# Mutating a nanobody against bis(5'-nucleosyl)-tetraphosphatase

The target was bis(5'-nucleosyl)-tetraphosphatase (symmetrical) from Eubacteriales.

Target sequence, possibly a single domain: MTIDEIKSKLEKTLSKKRFKHSVGVMETAVELALINDVDRDKAAISGLLHDCAREVKGAEAFKACEKYGICIDEISRIQPSLLHGSIGAEIAKEEYGIKDPHILQAIKYHTTGRADMDMLEKIIFIADYIEPGRNFQGVEEARKEAFKNIDRVMLMALDKTISHIIEKKGLIHVDAINARNFILSHAIKCE

Starting nanobody, numbered sequentially along the chain: QVQLVESGGALVQPGGSLRLSCAASGFTDDFYIMRWYRQAPGKEREWVAAIMSLTRIITYEDSVKGRFTISRDDARNTVYLQMNSLKPEDTAVYYCAALVLERPGGTGSTRSVTHWGQGTQVTVSS

Folding the sequences together gives this model.
Amino acid sequence: MTIDEIKSKLEKTLSKKRFKHSVGVMETAVELALINDVDRDKAAISGLLHDCAREVKGAEAFKACEKYGICIDEISRIQPSLLHGSIGAEIAKEEYGIKDPHILQAIKYHTTGRADMDMLEKIIFIADYIEPGRNFQGVEEARKEAFKNIDRVMLMALDKTISHIIEKKGLIHVDAINARNFILSHAIKCE
Amino acid sequence: QVQLVESGGALVQPGGSLRLSCAASGFTDDFYIMRWYRQAPGKEREWVAAIMSLTRIITYEDSVKGRFTISRDDARNTVYLQMNSLKPEDTAVYYCAALVLERPGGTGSTRSVTHWGQGTQVTVSS
């Protein structure tokens, strides 16, 4: 499927708001890919499809996991909203014909991150965080840092997400913790 | 192929203004990132401002924020840097840069390439 064909099909299945967000993420991801020497088409497809499973909630999420053979970890069983990445990767594969494992990984882990993410995975995670539709306090600093050092923005985003979960006394997925620890121990360099 | 030509560098007094221009040509794709850099004598080249072609996100280095404005004229394929309230520490050679995708050797893979202009001298002195 071409990017235009994917875009057309996705527009029919998402709300207007989610589709606009998905296009914003696609455009941001393409610009980050240019900066980080990642394939433009992989970034565009990954960004466009990252949220394709967003409407799959509750019992539908568990049924989708059964259909696709997705293993549900203990945290995801309690908090099924975390399954959108995995389900989205399978929908991209089955409904959109995506075969590239790097694209599928970027969709799968866009919600939590993971240890030792490749650059495409980082790009999609960060594009979701900074796309032009975002207006949270601190987004301008995140955008500036993203075009200089994507790992610093990864840390900023993970810290904000984890702190928010702690404030809400929620469960933290171990993938998010592993992502943060990997960046701190391997990727971040002073200036 | 891709060519960037800066102009507008001059000698100005502190507090003065200049507008730098970067005329771009030879792009095979309308997708690229335009940046301004500067290099003072004896110092490393530093990033000043950037404008994204798709999202139109604009970013500035902290020391120029509020004084410098980057903009783009799509019809002329030209990027500008309006520099106001100039200080002696703004004295530098200013470079336009374009980050573009290119397909080397006709292979299937694309890669990012930075093209540089030759620079234009800005001097702020009383």

Every structure and binding outcome here came from computational prediction, and none was measured.

1. When Tyr32 to Gly and Ile57 to Pro were applied to the binder, predicted binding weakened sharply. Tyr32 in CDR1 had grazed the target's Leu34, and Ile57 in CDR2 had rested against its Arg143. The variant could not be placed reliably. Glycine loosens a backbone and proline restricts it, so either could have distorted a binding loop. Neither was kept.

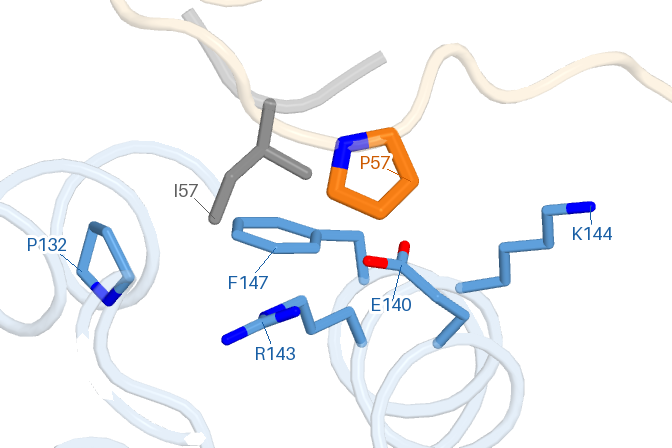
Ile57 to Pro is shown with the old side chain gray, the new one orange and target residues, including Arg143 and Phe147, blue. Only one of the repeated predictions is pictured each time, with dashes for its possible hydrogen bonds; the discussion ignores those that don't recur across predictions.

2. The starting binder received Pro104 to Ile, and the predicted outcome was an improvement. Neither side chain at this CDR3 position touched the target consistently, so the contacts did not explain the gain. Removing proline may have let the loop settle differently. This variant became the working design.

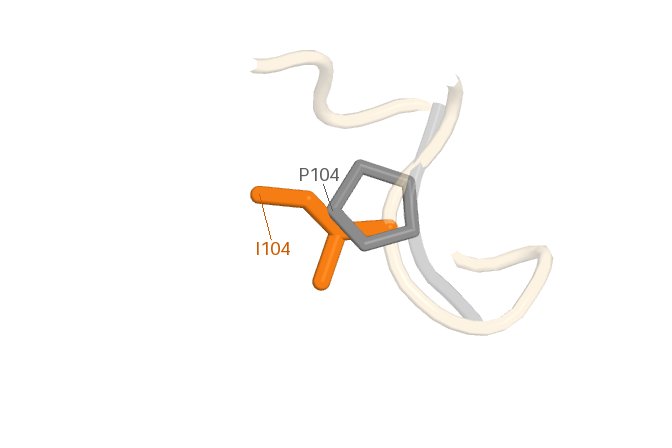
Pro104 to Ile is shown with no target residue near enough to draw.

3. Together, Ser53 to Lys and Arg111 to Tyr greatly lowered the binder's predicted affinity. Ser53 had only brushed the target's Glu31, and Arg111 its Asp37, yet the variant had no dependable binding pose. Crowding in CDR2 or the loss of a positive charge in CDR3 might have been responsible. Both mutations were dropped.

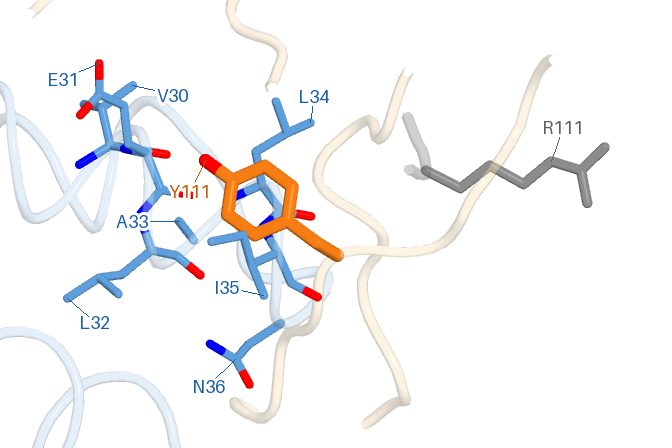
Arg111 to Tyr is overlaid on the earlier design's pose, with target residues Val30 through Asn36.

4. Phe31 to Gly in the binder strengthened modelled binding. Phenylalanine had lain against the target's Val30, Glu31, Leu34 and Arg40, whereas glycine hardly reached Leu34. The binder's Ile33 also lost contact with target Glu31. However, binder Asp30 gained a salt bridge to target Arg40, and binder Asp62 no longer sat near the like-charged target Glu141. Better charge pairing may have outweighed the lost packing, and the mutation joined the working design.

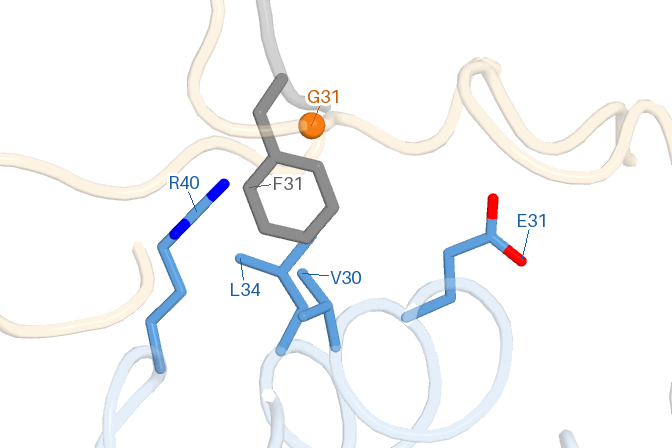
Phe31 to Gly is shown beside target Val30, Glu31, Leu34 and Arg40.

5. With Thr55 to Glu applied, the binder was expected to hold the target far more weakly. This CDR2 threonine had nestled among the target's Glu27, Thr28, Glu31 and Pro132, hydrogen bonding to Glu31 through both backbone and side chain. No reliable pose remained, plausibly because a longer, negative side chain had arrived beside two target glutamates. Threonine stayed.

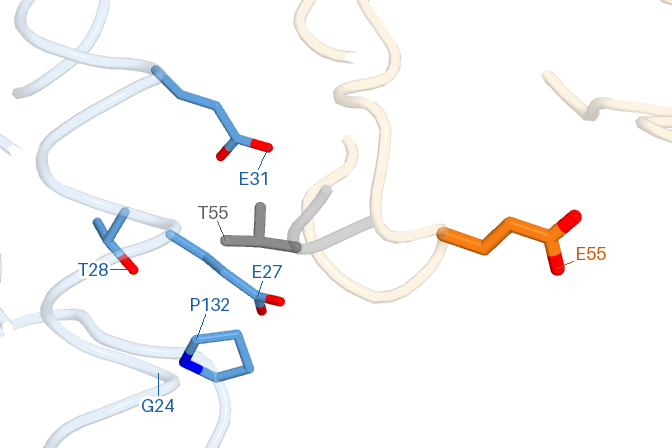
Thr55 to Glu is overlaid on the earlier design's pose, near target Glu27, Thr28, Glu31 and Pro132.

6. The next change to the binder was Thr55 to Phe, and the outcome was a steep decline in predicted binding. The complex could not be modelled with confidence, and the variant was discarded. Phenylalanine is uncharged, so repulsion alone could not account for this position's sensitivity. Bulk or the loss of the hydroxyl bond to target Glu31 offered a more general explanation.

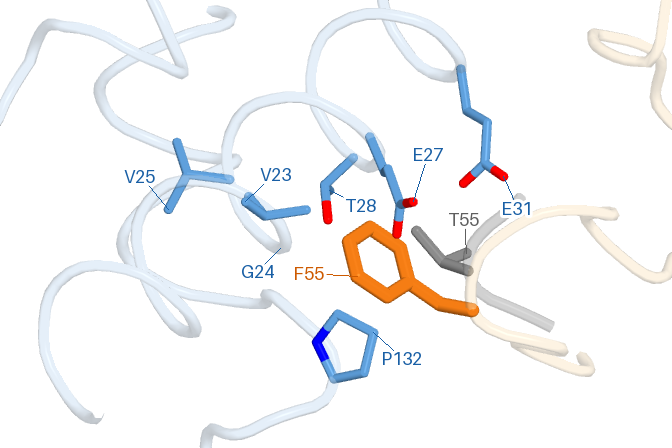
Thr55 to Phe is overlaid on the earlier design's pose, among target residues including Gly24, Glu27, Thr28 and Glu31.

7. The effect of Thr55 to Tyr on the binder was a much lower computed affinity, again without a trustworthy pose. Tyrosine has a hydroxyl, but carries it at the far end of a large ring. All three replacements were larger than threonine, suggesting that this site suited a compact hydrogen-bonding residue. The working design kept Thr55.

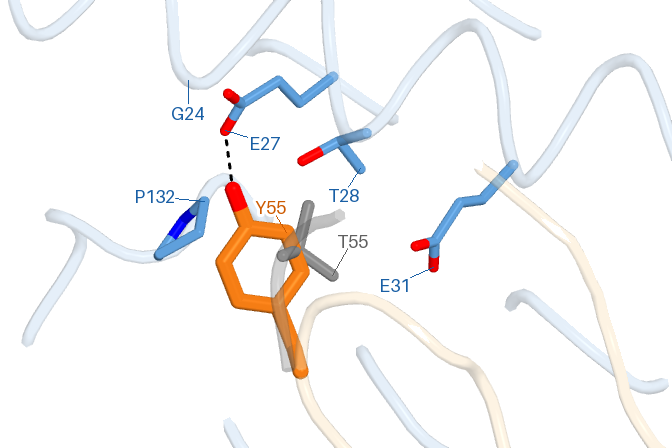
Thr55 to Tyr is shown with target Gly24, Glu27, Thr28, Glu31 and Pro132.

8. Leu54 to Ile in the binder weakened predicted binding severely and was rejected. The residue kept its backbone hydrogen bond to target Glu31 and its contact with Glu27, but its other packing shifted from Val30 to Glu31. That modest shift did not fully explain so large a loss. Isoleucine branches closer to the backbone and may have fitted this target helix less well.

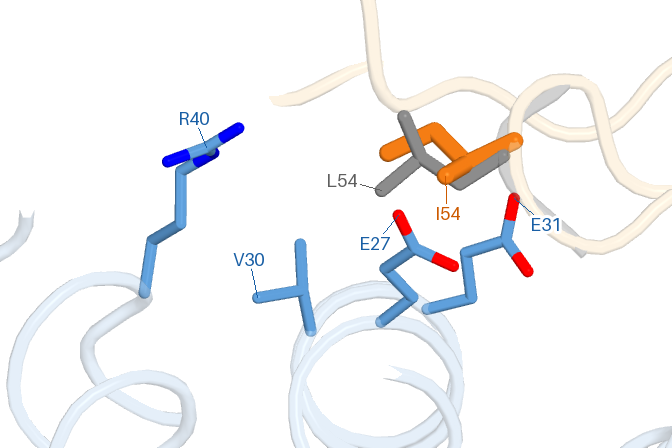
Leu54 to Ile is shown with target Glu27, Val30, Glu31 and Arg40.

9. When Ser112 to Leu was applied to the binder, modelled binding became far weaker. This CDR3 serine had packed against target Leu34 and hydrogen bonded to that residue's backbone, while its own backbone bonded to target Asp37. The variant lacked a convincing pose, perhaps because leucine added bulk and removed the hydroxyl. Serine was retained.

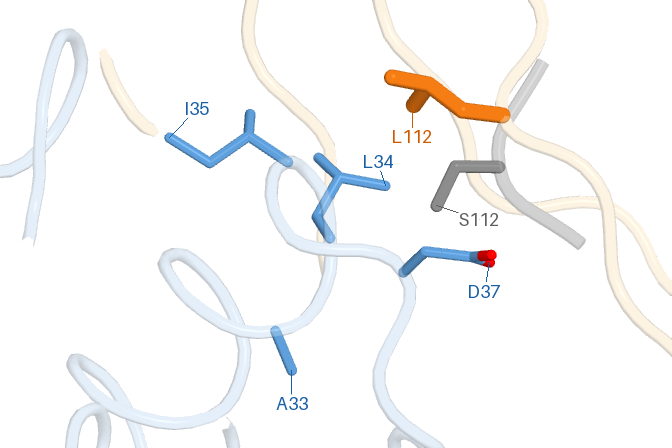
Ser112 to Leu is shown beside target Ala33, Leu34, Ile35 and Asp37.

10. Arg111 to Glu was introduced into the binder, and the predicted result was a large decline. Arginine's light contact with target Asp37 disappeared, as did the backbone hydrogen bond from binder Ser112 to Asp37. Repulsion between the two acids may have displaced this stretch of CDR3. The mutation was not kept.

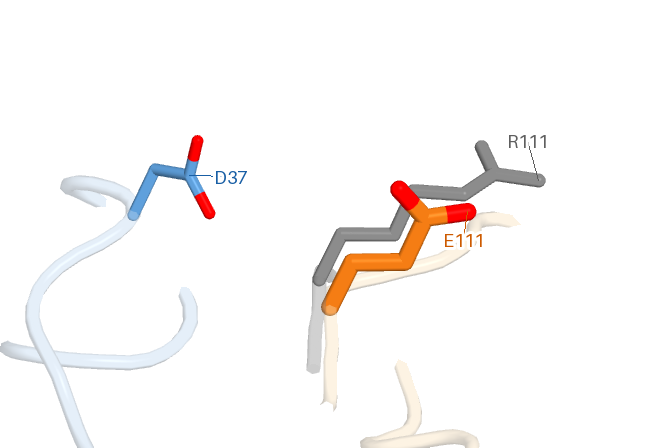
Arg111 to Glu is shown with target Asp37.

11. Together, Leu101 to Pro and Thr107 to Ser raised the binder's predicted affinity. Proline preserved leucine's packing against target Leu34 and Arg40, and position 107 had no lasting contact before or after. Elsewhere in CDR3, Arg103 gained a salt bridge to target Asp41, and Thr110 gained hydrogen bonds to target Asp39 and the backbone of Arg40. Binder Ile57 lost contact with target Pro132. The pair may have reshaped the loop favorably, though neither mutation could be credited alone. Both entered the working design.

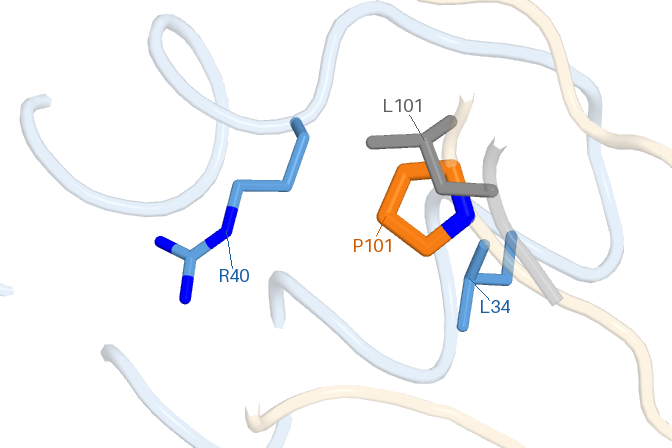
Leu101 to Pro is shown with target Leu34 and Arg40.

12. Arg111 to Leu in the binder greatly weakened computed binding. In the working design, Arg111 now formed a salt bridge with target Asp37, which leucine scarcely touched. Binder Ser112 lost its packing against Asp37, and binder Asp29 lost its hold on target Arg40. New contacts from the binder's Asp30 and Ser53 evidently did not compensate. Every replacement tried at position 111 had removed a positive charge, suggesting that the charge mattered. Arginine stayed.

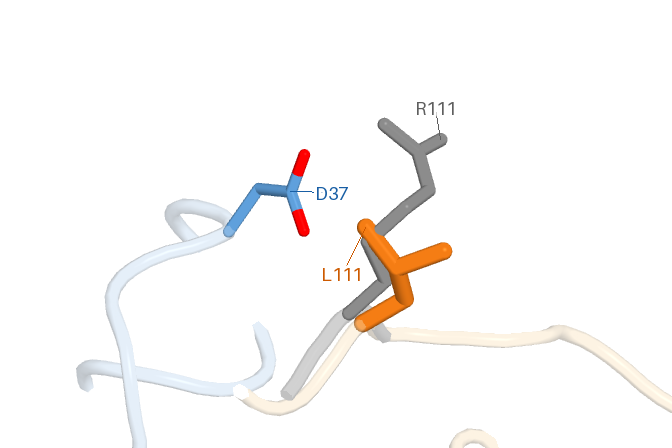
Arg111 to Leu is shown with target Asp37.

13. When Gly31 to Trp and Ser112 to Tyr were applied to the binder, binding was expected to weaken drastically. Gly31 had skimmed target Val30, Leu34 and Arg40, while Ser112 had hydrogen bonded to Leu34 and Asp37. No reliable pose emerged. Either large ring could have crowded the interface, in keeping with the earlier preference for the smaller residue at each position. Both were discarded.

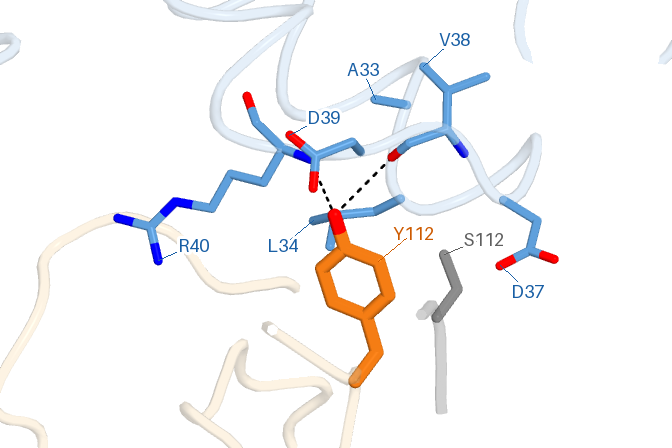
Ser112 to Tyr is shown among target residues including Leu34, Asp37, Val38 and Arg40.

14. The binder received Asp30 to Gly and Leu99 to Tyr, and the outcome was a large fall in predicted binding. Position 30 lost its salt bridge to target Arg40, as did its neighbor Asp29. Leu99 had contacted target Leu34 and Ile35, but tyrosine kept only Ile35. Binder Ile33 gained contact with target Phe147. Either the lost charge pairing or a poorer hydrophobic fit could have caused the fall, and the pair was dropped.

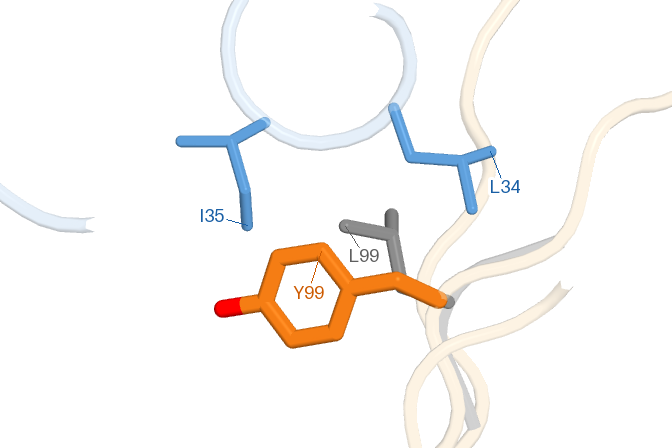
Leu99 to Tyr is shown with target Leu34 and Ile35.

15. The effect of Arg103 to Lys on the binder was a lower predicted affinity. Lysine kept the charge but lost the salt bridge to target Asp41, possibly because it lacks arginine's reach and broad hydrogen-bonding tip. Binder Asp29 also let go of target Arg40, although binder Asp30 engaged that residue further. Arginine was retained.

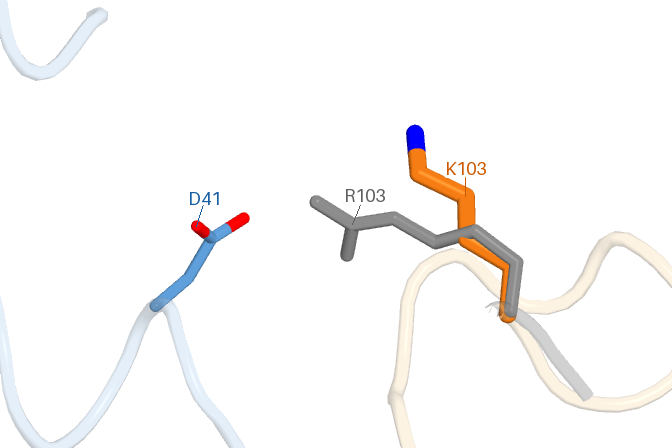
Arg103 to Lys is shown with target Asp41.

The best design was variant 11, which carried Phe31 to Gly, Leu101 to Pro, Pro104 to Ile and Thr107 to Ser. Its interface was modelled with confidence, and its predicted binding was far better than that of the starting nanobody.

Final sequence: QVQLVESGGALVQPGGSLRLSCAASGFTDDGYIMRWYRQAPGKEREWVAAIMSLTRIITYEDSVKGRFTISRDDARNTVYLQMNSLKPEDTAVYYCAALVPERIGGSGSTRSVTHWGQGTQVTVSS

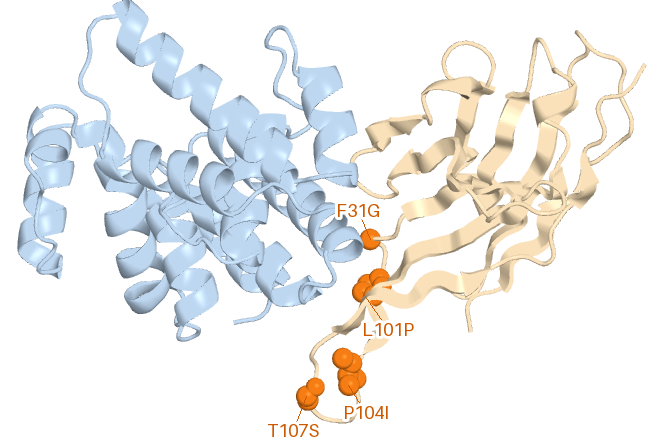
The final complex is shown with the target pale blue, the binder pale orange and side chains that differ from the start as orange spheres.

Against this target, the predictions favored a hydrophobic center with paired charges around it. The binder's Ile33, Leu99 and Pro101 covered the target's Leu34 and Ile35 patch, while binder Met52 and Ile57 met target Phe147. Acids at binder positions 29 and 30 paired with target Arg40, and arginines at 103 and 111 paired with target Asp41 and Asp37, respectively. Binder Asp62 bridged to target Lys144, though it was never varied.

The predictions also favored small hydroxyl residues at binder positions 55 and 112, leucine at 54, glycine at 31, isoleucine over proline at 104, and Pro101 together with Ser107. They disfavored larger side chains at 55 or 112 and the loss of positive charge at 111. Even conservative swaps, isoleucine at 54 and lysine at 103, reduced predicted binding.